User: The target is a bacterial DUF4242 domain-containing protein, possibly a single domain of it: MEEEIKLMPYEQAKKIVAEIVDEEHLTEPNLRIFTVYADKGESICWFDAEEMLKEAGVKKLEDAYDFILHQIPDWRD
The starting binder is a nanobody: QVQLVETGGGLVQAGGSLRLSCAASGRSIRNFVMAWFRQAPGTEREFVALIFSDGSTNYADSVKGRFVISRDNDKNMAYLQMNSLKSEDTAIYYCGAGNFGFTRYAEREEGYDYWGQGTQVTVSS

A model of the two together, with the target as the first chain:
Amino acid sequence: MEEEIKLMPYEQAKKIVAEIVDEEHLTEPNLRIFTVYADKGESICWFDAEEMLKEAGVKKLEDAYDFILHQIPDWRD
Amino acid sequence: QVQLVETGGGLVQAGGSLRLSCAASGRSIRNFVMAWFRQAPGTEREFVALIFSDGSTNYADSVKGRFVISRDNDKNMAYLQMNSLKSEDTAIYYCGAGNFGFTRYAEREEGYDYWGQGTQVTVSS
Repeated sequence: MEEEIKLMPYEQAKKIVAEIVDEEHLTEPNLRIFTVYADKGESICWFDAEEMLKEAGVKKLEDAYDFILHQIPDWRD
Repeated sequence: QVQLVETGGGLVQAGGSLRLSCAASGRSIRNFVMAWFRQAPGTEREFVALIFSDGSTNYADSVKGRFVISRDNDKNMAYLQMNSLKSEDTAIYYCGAGNFGFTRYAEREEGYDYWGQGTQVTVSS
């Protein structure tokens, strides 16, 4: 199913995102994810690692970094 | 680091109504998609409804028009108003919180990192 999520402008995402980490999903042990962290370690969102690499057209997280910054949901009210 | 607690389940006659509540603690829900899933005996956990932090919603076809999900970010609460209940709505209802980036995870249990213990809803004929 496809729902439209408003995305954060890239320049804003660059300021907010401190780190993107390749890790295991909290409750699904075979699911690798890229978790996006803000300053002070709060998680912002995560992406399925295989699907993100495919969407970005790259093979490593390091090469997907800027693409991921274009995909950050904008939850601000 | 988010704890979720569901309340409001119980026994109700078909055609009746119930309102489920999900109280969150630890972190604000404003940065999460909140969802309700349900599980009947012998089945997998099934998507019911979700609500994004901006208030936009989606529903499973089986509940559309009968159930209303809502949230109150200031009180750190999510709710499920269930109307026109049917026997097939009998299940344990779970509240989930997820911050997935891809919307294809919105209706899947893998999209939700935090879960409550569930509340039983039983609809009698």
Where do they meet?

Model: All structures and binding outcomes here are computed, not measured in an assay. Numbering is sequential along each chain, with no antibody scheme.

The site centres on a target strand running from Glu42 to Asp48. Around it lie a helix bearing Glu51, Met52 and Glu55, and loops that include Ile5, His25 and Trp75. The nanobody's CDR3 loop pairs with the strand through backbone hydrogen bonds, while CDR1 and CDR2 add contacts nearby.

User: The best design so far is our parent. In its CDR3, Asn99 hydrogen-bonds to target Ser43 and the backbones of Ile44 and Trp46, and rests against Ile44 and Cys45. How does Asn99 to Asp change binding?

Model: It erodes predicted binding, so Asn99 stays. The variant cannot be placed reliably on the target. Aspartate's side chain cannot donate a hydrogen bond as the amide does, and its charge probably suits this acidic site poorly.

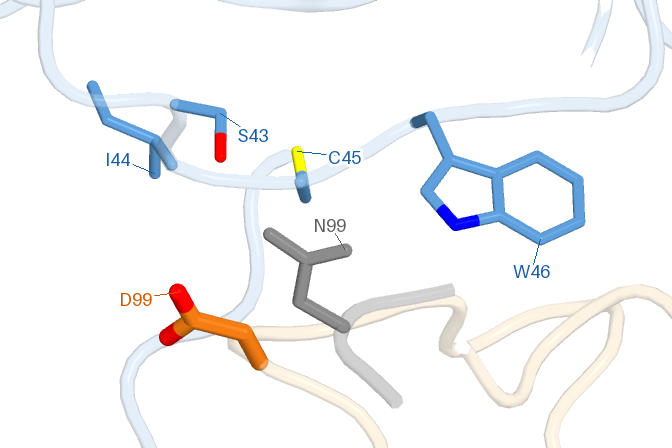
Binder Asn99 to Asp, with the old side chain gray, the new one orange and target Ser43, Ile44, Cys45 and Trp46 blue. Each close-up shows one of several predicted models, with close polar atoms joined by dashes; the text counts only contacts that most of the models share.

User: Asp113 in CDR3 hydrogen-bonds to target Trp46. What is the expected affinity change for Asp113 to Phe?

Model: An increase is predicted, and this variant becomes the parent. The ring gives up the hydrogen bond but lies against target His25, Leu26, Ile33 and Trp46. Covering this largely nonpolar patch probably outweighs the lost bond.

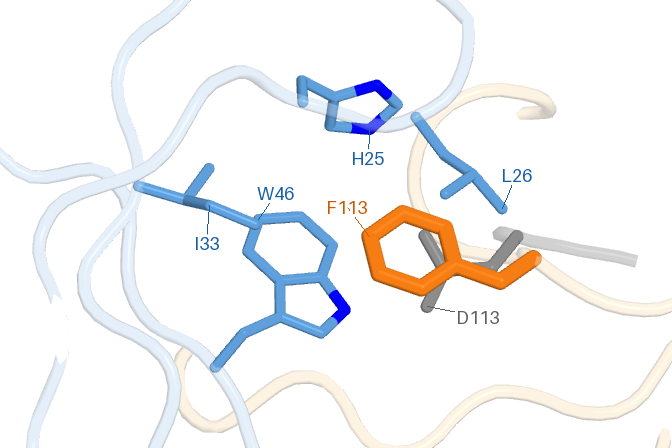
Binder Asp113 to Phe, with target His25, Leu26, Ile33 and Trp46.

User: Glu110 in CDR3 bonds through its backbone to target His25 and touches the similarly charged target Glu28. After Glu110 to His, does binding go down?

Model: Yes, predicted binding goes down sharply, and Glu110 is kept. No dependable arrangement of the complex emerges. Removing a repulsion might seem helpful, so the contacts do not explain this loss.

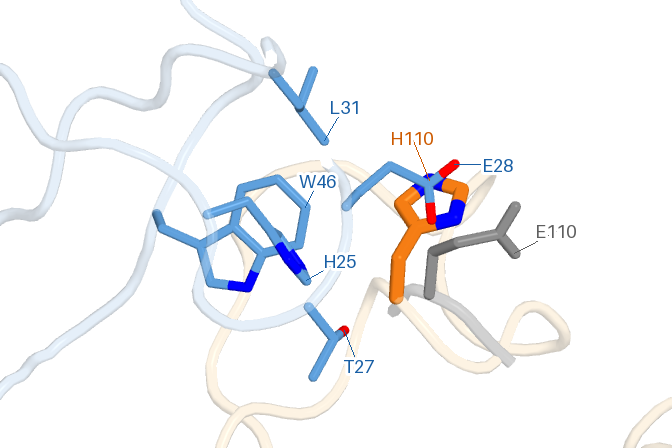
Binder Glu110 to His, near target His25, Glu28 and Leu31.

User: In this parent, Thr103 of CDR3 touches target Glu2 and Ile5. Does Thr103 to Asp favour or disfavour binding?

Model: It does neither in the predictions, so the parent stands. Aspartate retains the Ile5 contact but loses Glu2, while binder Ser56 picks up target Glu3. These small shifts may offset each other.

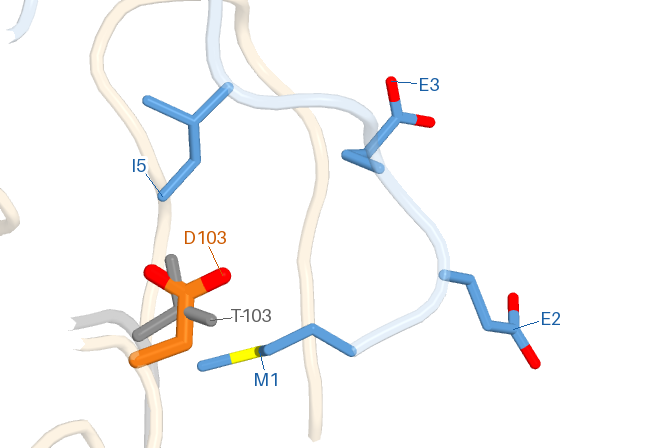
Binder Thr103 to Asp, beside target Met1, Glu2, Glu3 and Ile5.

User: Phe52 in CDR2 rests on target Trp75. Should Phe52 to Arg be considered a gain-of-binding variant?

Model: No, it loses much of its predicted binding, and Phe52 remains. The nanobody has no well-defined position on the target. A flexible, charged side chain may be costly beside tryptophan and other nonpolar groups, even on an acidic protein.

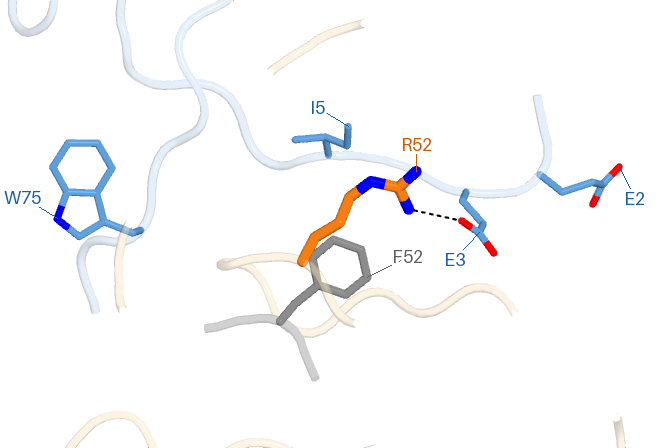
Binder Phe52 to Arg, with target Glu2, Glu3, Ile5 and Trp75.

User: Arg30 in CDR1 grazes target Trp75, Arg76 and Asp77. Ser53 in CDR2 touches Trp75 and bonds to its backbone, and binder Phe113 covers the target's Leu26 patch. How do Arg30 to Ser, Ser53 to Asn and Phe113 to Met together change binding?

Model: They boost predicted binding, and all three pass into the new parent. Binder Ser30 only brushes target Trp75, binder Asn53 touches it without the hydrogen bond in this model, and methionine covers the same patch as phenylalanine. The contacts offer no clear reason for the gain, and no single mutation can be credited.

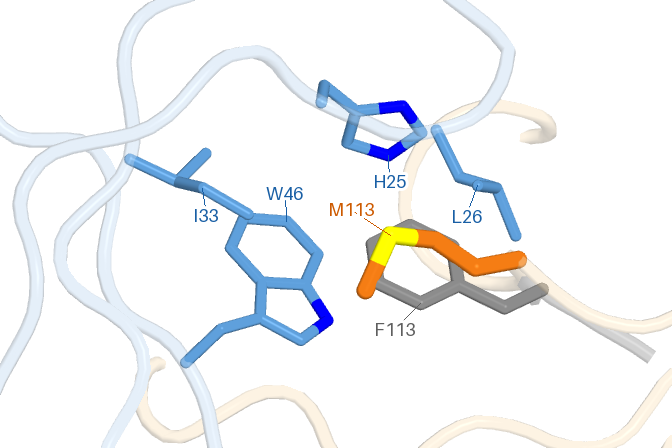
Binder Phe113 to Met, with target His25, Leu26, Ile33 and Trp46.

User: Arg104 in CDR3 forms a salt bridge with Glu51 on the target helix. What affinity change is expected for Arg104 to Lys?

Model: None to speak of is predicted, so the parent is unchanged. Lysine preserves the bridge and lies against Glu51, while binder Phe102 gains contact with target Asp48. One positive side chain apparently substitutes for the other.

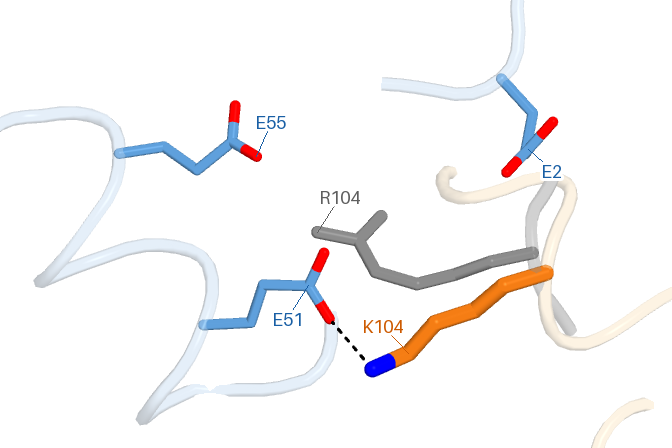
Binder Arg104 to Lys, near target Glu2, Glu51 and Glu55.

User: If that same salt-bridging residue is mutated differently, Arg104 to His, does binding go down?

Model: No, predicted binding goes up instead, making this the parent. Histidine sits against target Glu51 and hydrogen-bonds to it. Binder Phe102 again reaches target Asp48, but that also happens with lysine, without benefit. The compact ring and its hydrogen bond are therefore the likelier explanation.

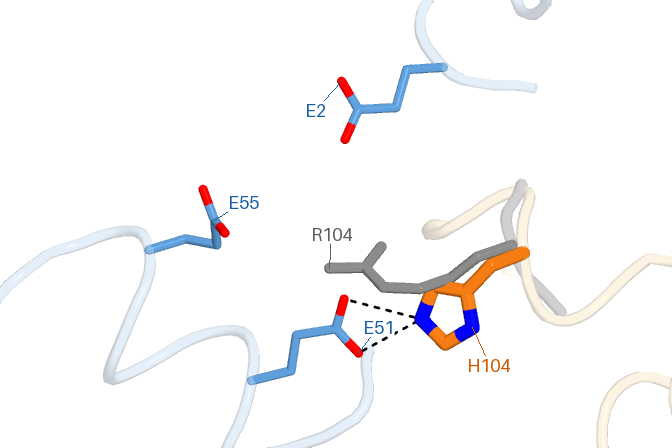
Binder Arg104 to His, near target Glu2, Glu51 and Glu55.

User: Asn31 in CDR1 makes only glancing contact with target Trp75. Comment on whether Asn31 to Lys favours or disfavours binding.

Model: It is predicted to do neither and is not carried forward. Lysine skims target Glu42, Trp75 and Asp77 without forming a salt bridge. Merely bringing a positive charge near acidic residues seems insufficient.

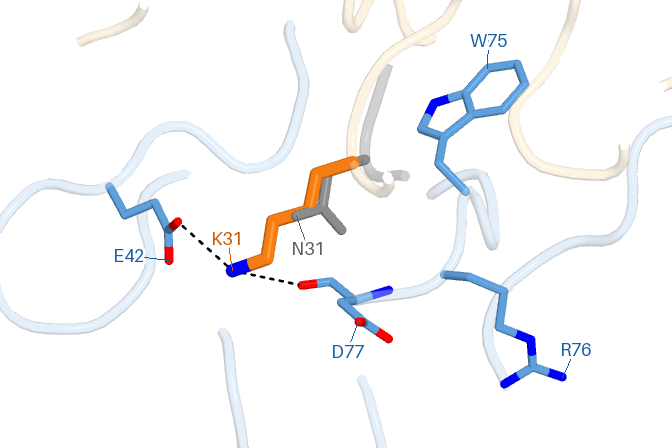
Binder Asn31 to Lys, with target Glu42, Trp75, Arg76 and Asp77.

User: Phe102 in CDR3 nestles among target Phe47, Asp48, Glu51, Met52 and Glu55. Is Phe102 to His a gain-of-binding variant?

Model: No, it is predicted to lose binding, so Phe102 stays. Histidine still meets Phe47 and Asp48 on the target strand but loses the helix. The larger, more hydrophobic phenyl ring probably spans the two better.

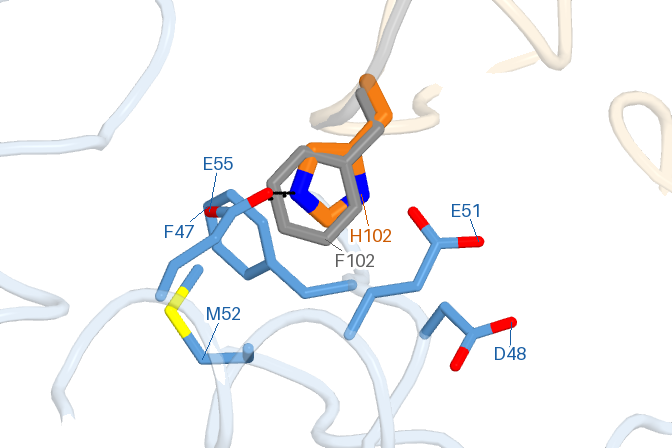
Binder Phe102 to His, with target Phe47, Asp48, Glu51, Met52 and Glu55.

User: In the current parent, Phe52 of CDR2 only brushes target Ile5 and Trp75. How does Phe52 to Trp change binding?

Model: It leaves predicted binding as is, and the parent stands. Tryptophan leans on Ile5, but binder Asn53 loses the hydrogen bond it makes to the target's Trp75 backbone in this parent. Given the arginine result, position 52 seems to prefer an uncharged aromatic, with some freedom in size.

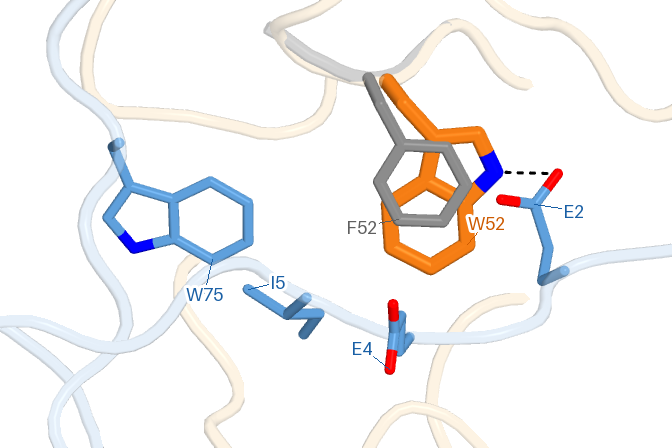
Binder Phe52 to Trp, with target Glu2, Glu4, Ile5 and Trp75.

User: Ala106 in CDR3 has no consistent contact with the target. What is the expected affinity change for Ala106 to Val?

Model: A decrease is predicted, so alanine is retained. Valine makes no lasting contact either, leaving the loss unexplained by the interface. Its branched side chain might disturb the loop's shape.

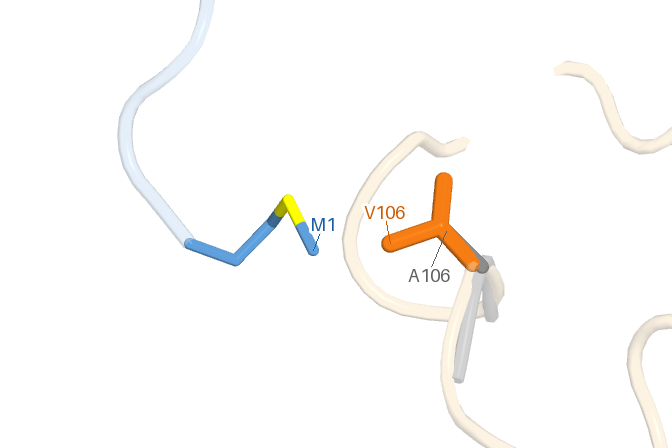
Binder Ala106 to Val, shown with target Met1.

User: Back to binder Phe102, which spans the target's strand and helix. After Phe102 to Asp, does binding go down?

Model: Yes, predicted binding falls steeply, and the variant is dropped. Aspartate scarcely reaches target Phe47. The damage also spreads: binder His104 loses its hold on target Glu51, and binder Asn99 its bond to the target's Ile44 backbone. A short acid probably both leaves the nonpolar surface uncovered and repels the surrounding carboxylates.

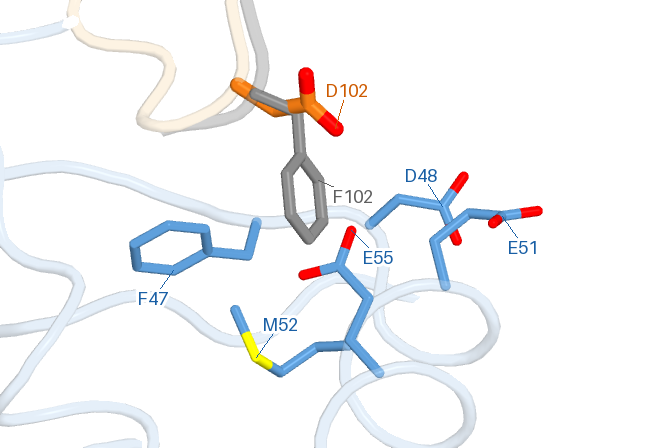
Binder Phe102 to Asp, with target Phe47, Asp48, Glu51, Met52 and Glu55.

User: Asn53 in CDR2 touches target Trp75 and bonds to its backbone. Does the reversion Asn53 to Ser favour or disfavour binding?

Model: Neither, as modelled, so Asn53 stays. Serine makes the same contacts, suggesting that either small polar residue serves and that this position contributed little to the earlier triple mutation's gain.

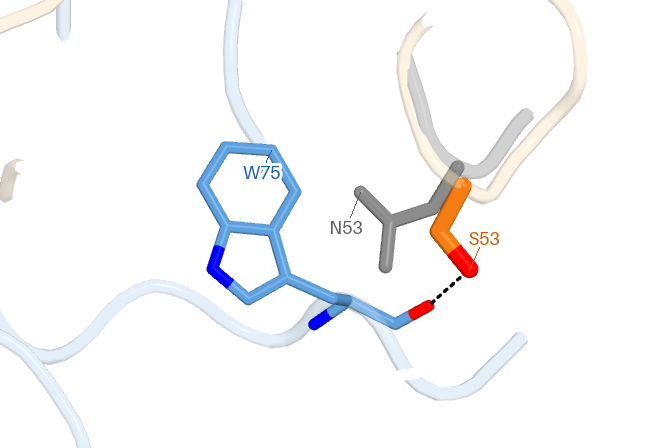
Binder Asn53 to Ser, beside target Trp75.

User: Ser30 in CDR1 grazes target Trp75. In CDR3, Gly101 pairs backbone to backbone with target Trp46, which binder Gly111 just skims. Do Ser30 to Arg, Gly101 to Ile and Gly111 to Asn together make a gain-of-binding variant?

Model: No, the predicted loss is large, and none is kept. The complex has no trustworthy geometry. Isoleucine could crowd the strand pairing, and replacing either glycine could restrict the loop, but the three effects cannot be separated.

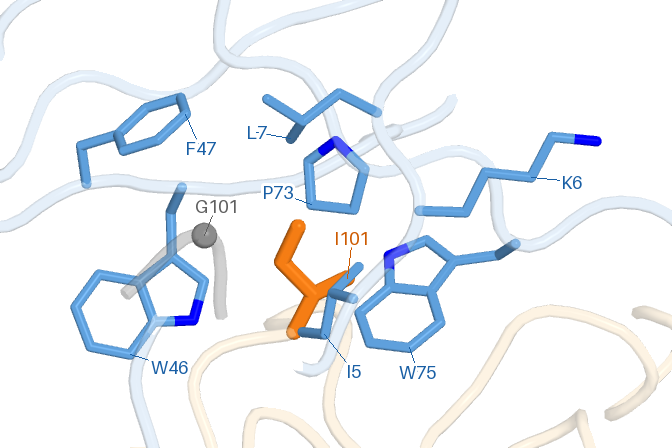
Binder Gly101 to Ile, overlaid on the parent's pose, with target Ile5, Trp46, Phe47, Pro73 and Trp75.

User: Binder Asn99 bonds to target Ser43, Ile44 and Trp46 and touches Cys45. Explain briefly how Asn99 to Gln changes binding.

Model: Predicted binding stays as it is, and so does the parent. Glutamine preserves those hydrogen bonds but loses the Cys45 contact. Binder Arg27 gains a bond to target Ser43, while binder Asn53 loses its bond to target Trp75. Set beside the aspartate result, this suggests that a neutral amide matters more than its exact length.

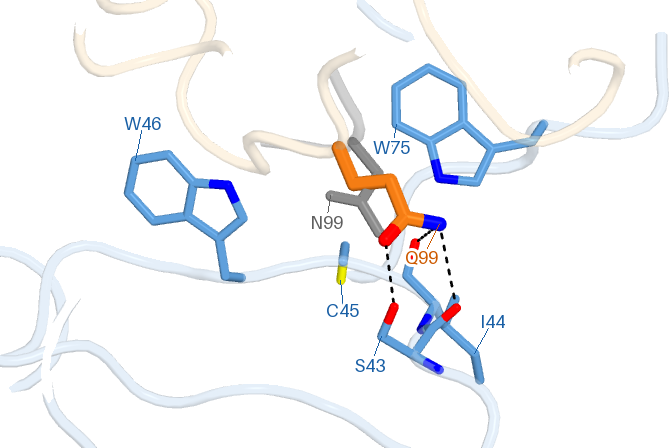
Binder Asn99 to Gln, with target Ser43, Ile44, Cys45, Trp46 and Trp75.

User: Arg27 in CDR1 forms a salt bridge with target Glu42 and bonds to the target's Ser43 backbone. In CDR3, Phe100 rests on target Trp46, and Met113 covers the target's Leu26 patch. What affinity change is expected for Arg27 to Asn, Phe100 to Ile and Met113 to Val together?

Model: A large predicted decrease, so the parent is retained. No reliable binding arrangement is found. Each replacement is smaller and may fall short of its partners, and the salt bridge's positive charge is gone, but which loss matters most is unknown.

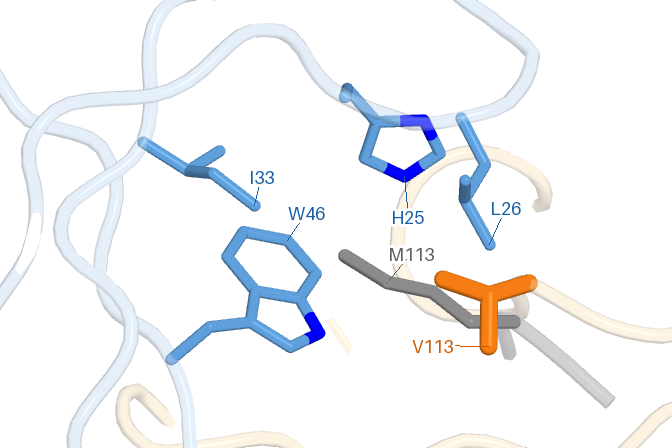
Binder Met113 to Val, with target His25, Leu26, Ile33 and Trp46.

User: Binder Asn53 bonds to target Trp75, binder His104 bonds to target Glu51, and binder Ala106 has no regular partner. After Asn53 to Ser, His104 to Arg and Ala106 to Pro, does binding go down?

Model: Yes, computed binding drops greatly, and the variant is set aside. Its placement on the target is uncertain. The serine is neutral alone, whereas the arginine undoes an earlier gain. Proline may additionally distort CDR3, though no variant isolates it.

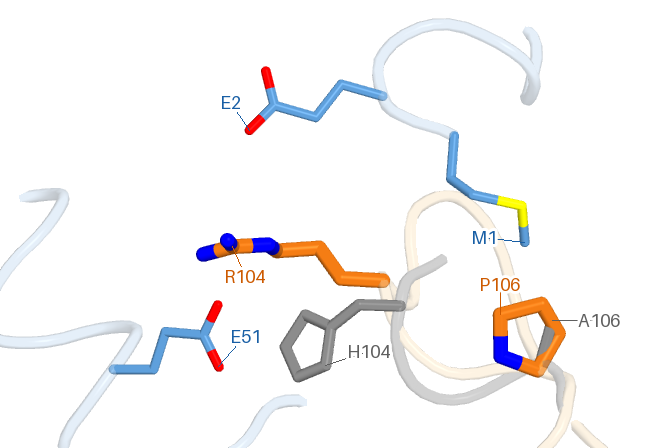
Binder His104 to Arg and Ala106 to Pro, overlaid on the parent's pose, with target Met1, Glu2 and Glu51.

User: Thr103 in CDR3 now touches only target Ile5. Does Thr103 to Met favour or disfavour binding?

Model: It does neither in the predictions, so threonine stays. Methionine meets Ile5 too and adds no new partner. Since aspartate is also tolerated, this contact seems undemanding about side-chain chemistry.

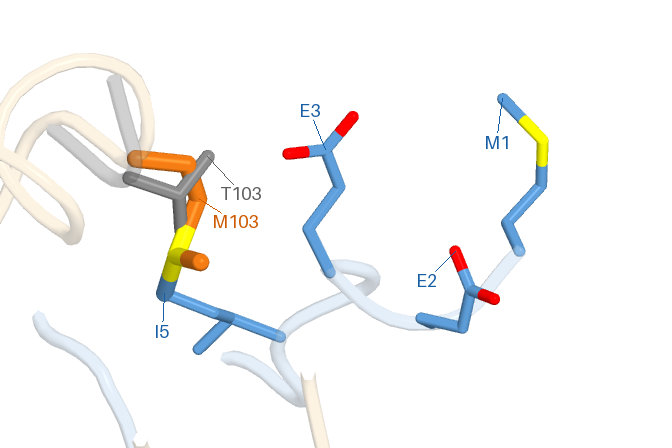
Binder Thr103 to Met, beside target Met1, Glu2, Glu3 and Ile5.

User: Which design is best overall?

Model: The one carrying Arg30 to Ser, Ser53 to Asn, Arg104 to His and Asp113 to Met, the last by way of phenylalanine. It is predicted to bind far better than the starting nanobody, and its interface is modelled with confidence.

Its sequence is: QVQLVETGGGLVQAGGSLRLSCAASGRSISNFVMAWFRQAPGTEREFVALIFNDGSTNYADSVKGRFVISRDNDKNMAYLQMNSLKSEDTAIYYCGAGNFGFTHYAEREEGYMYWGQGTQVTVSS

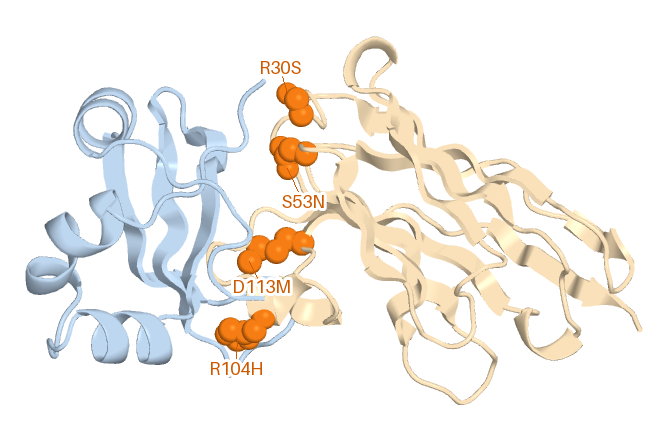
The whole final complex, with the target pale blue, the binder pale orange and side chains that differ from the start as orange spheres.

User: What does this target want from a binder?

Model: The predictions favour a CDR3 paired with the target strand through the backbones of binder residues 99 and 101, with a neutral amide at 99 and probably glycine at 101. Around that pairing, they favour binder Phe102 reaching from strand to helix, histidine at 104 against target Glu51, and a sizeable hydrophobic residue at 113 over target His25, Leu26, Ile33 and Trp46.

In CDR2, an aromatic suits position 52, and either serine or asparagine suits 53. Binder Arg27, Val33, Phe100 and Tyr105 also hold target Glu42, Trp75, Trp46 and Asp48 respectively, though none is varied alone. Binder positions 31 and 103 tolerate the replacements tried.

The predictions argue against aspartate at binder position 99 or 102, histidine at 102 or 110, arginine at 52 and valine at 106, even though that last position makes no steady contact. Acidic as this target is, they reward nonpolar fit and well-placed hydrogen bonds more than added positive charge.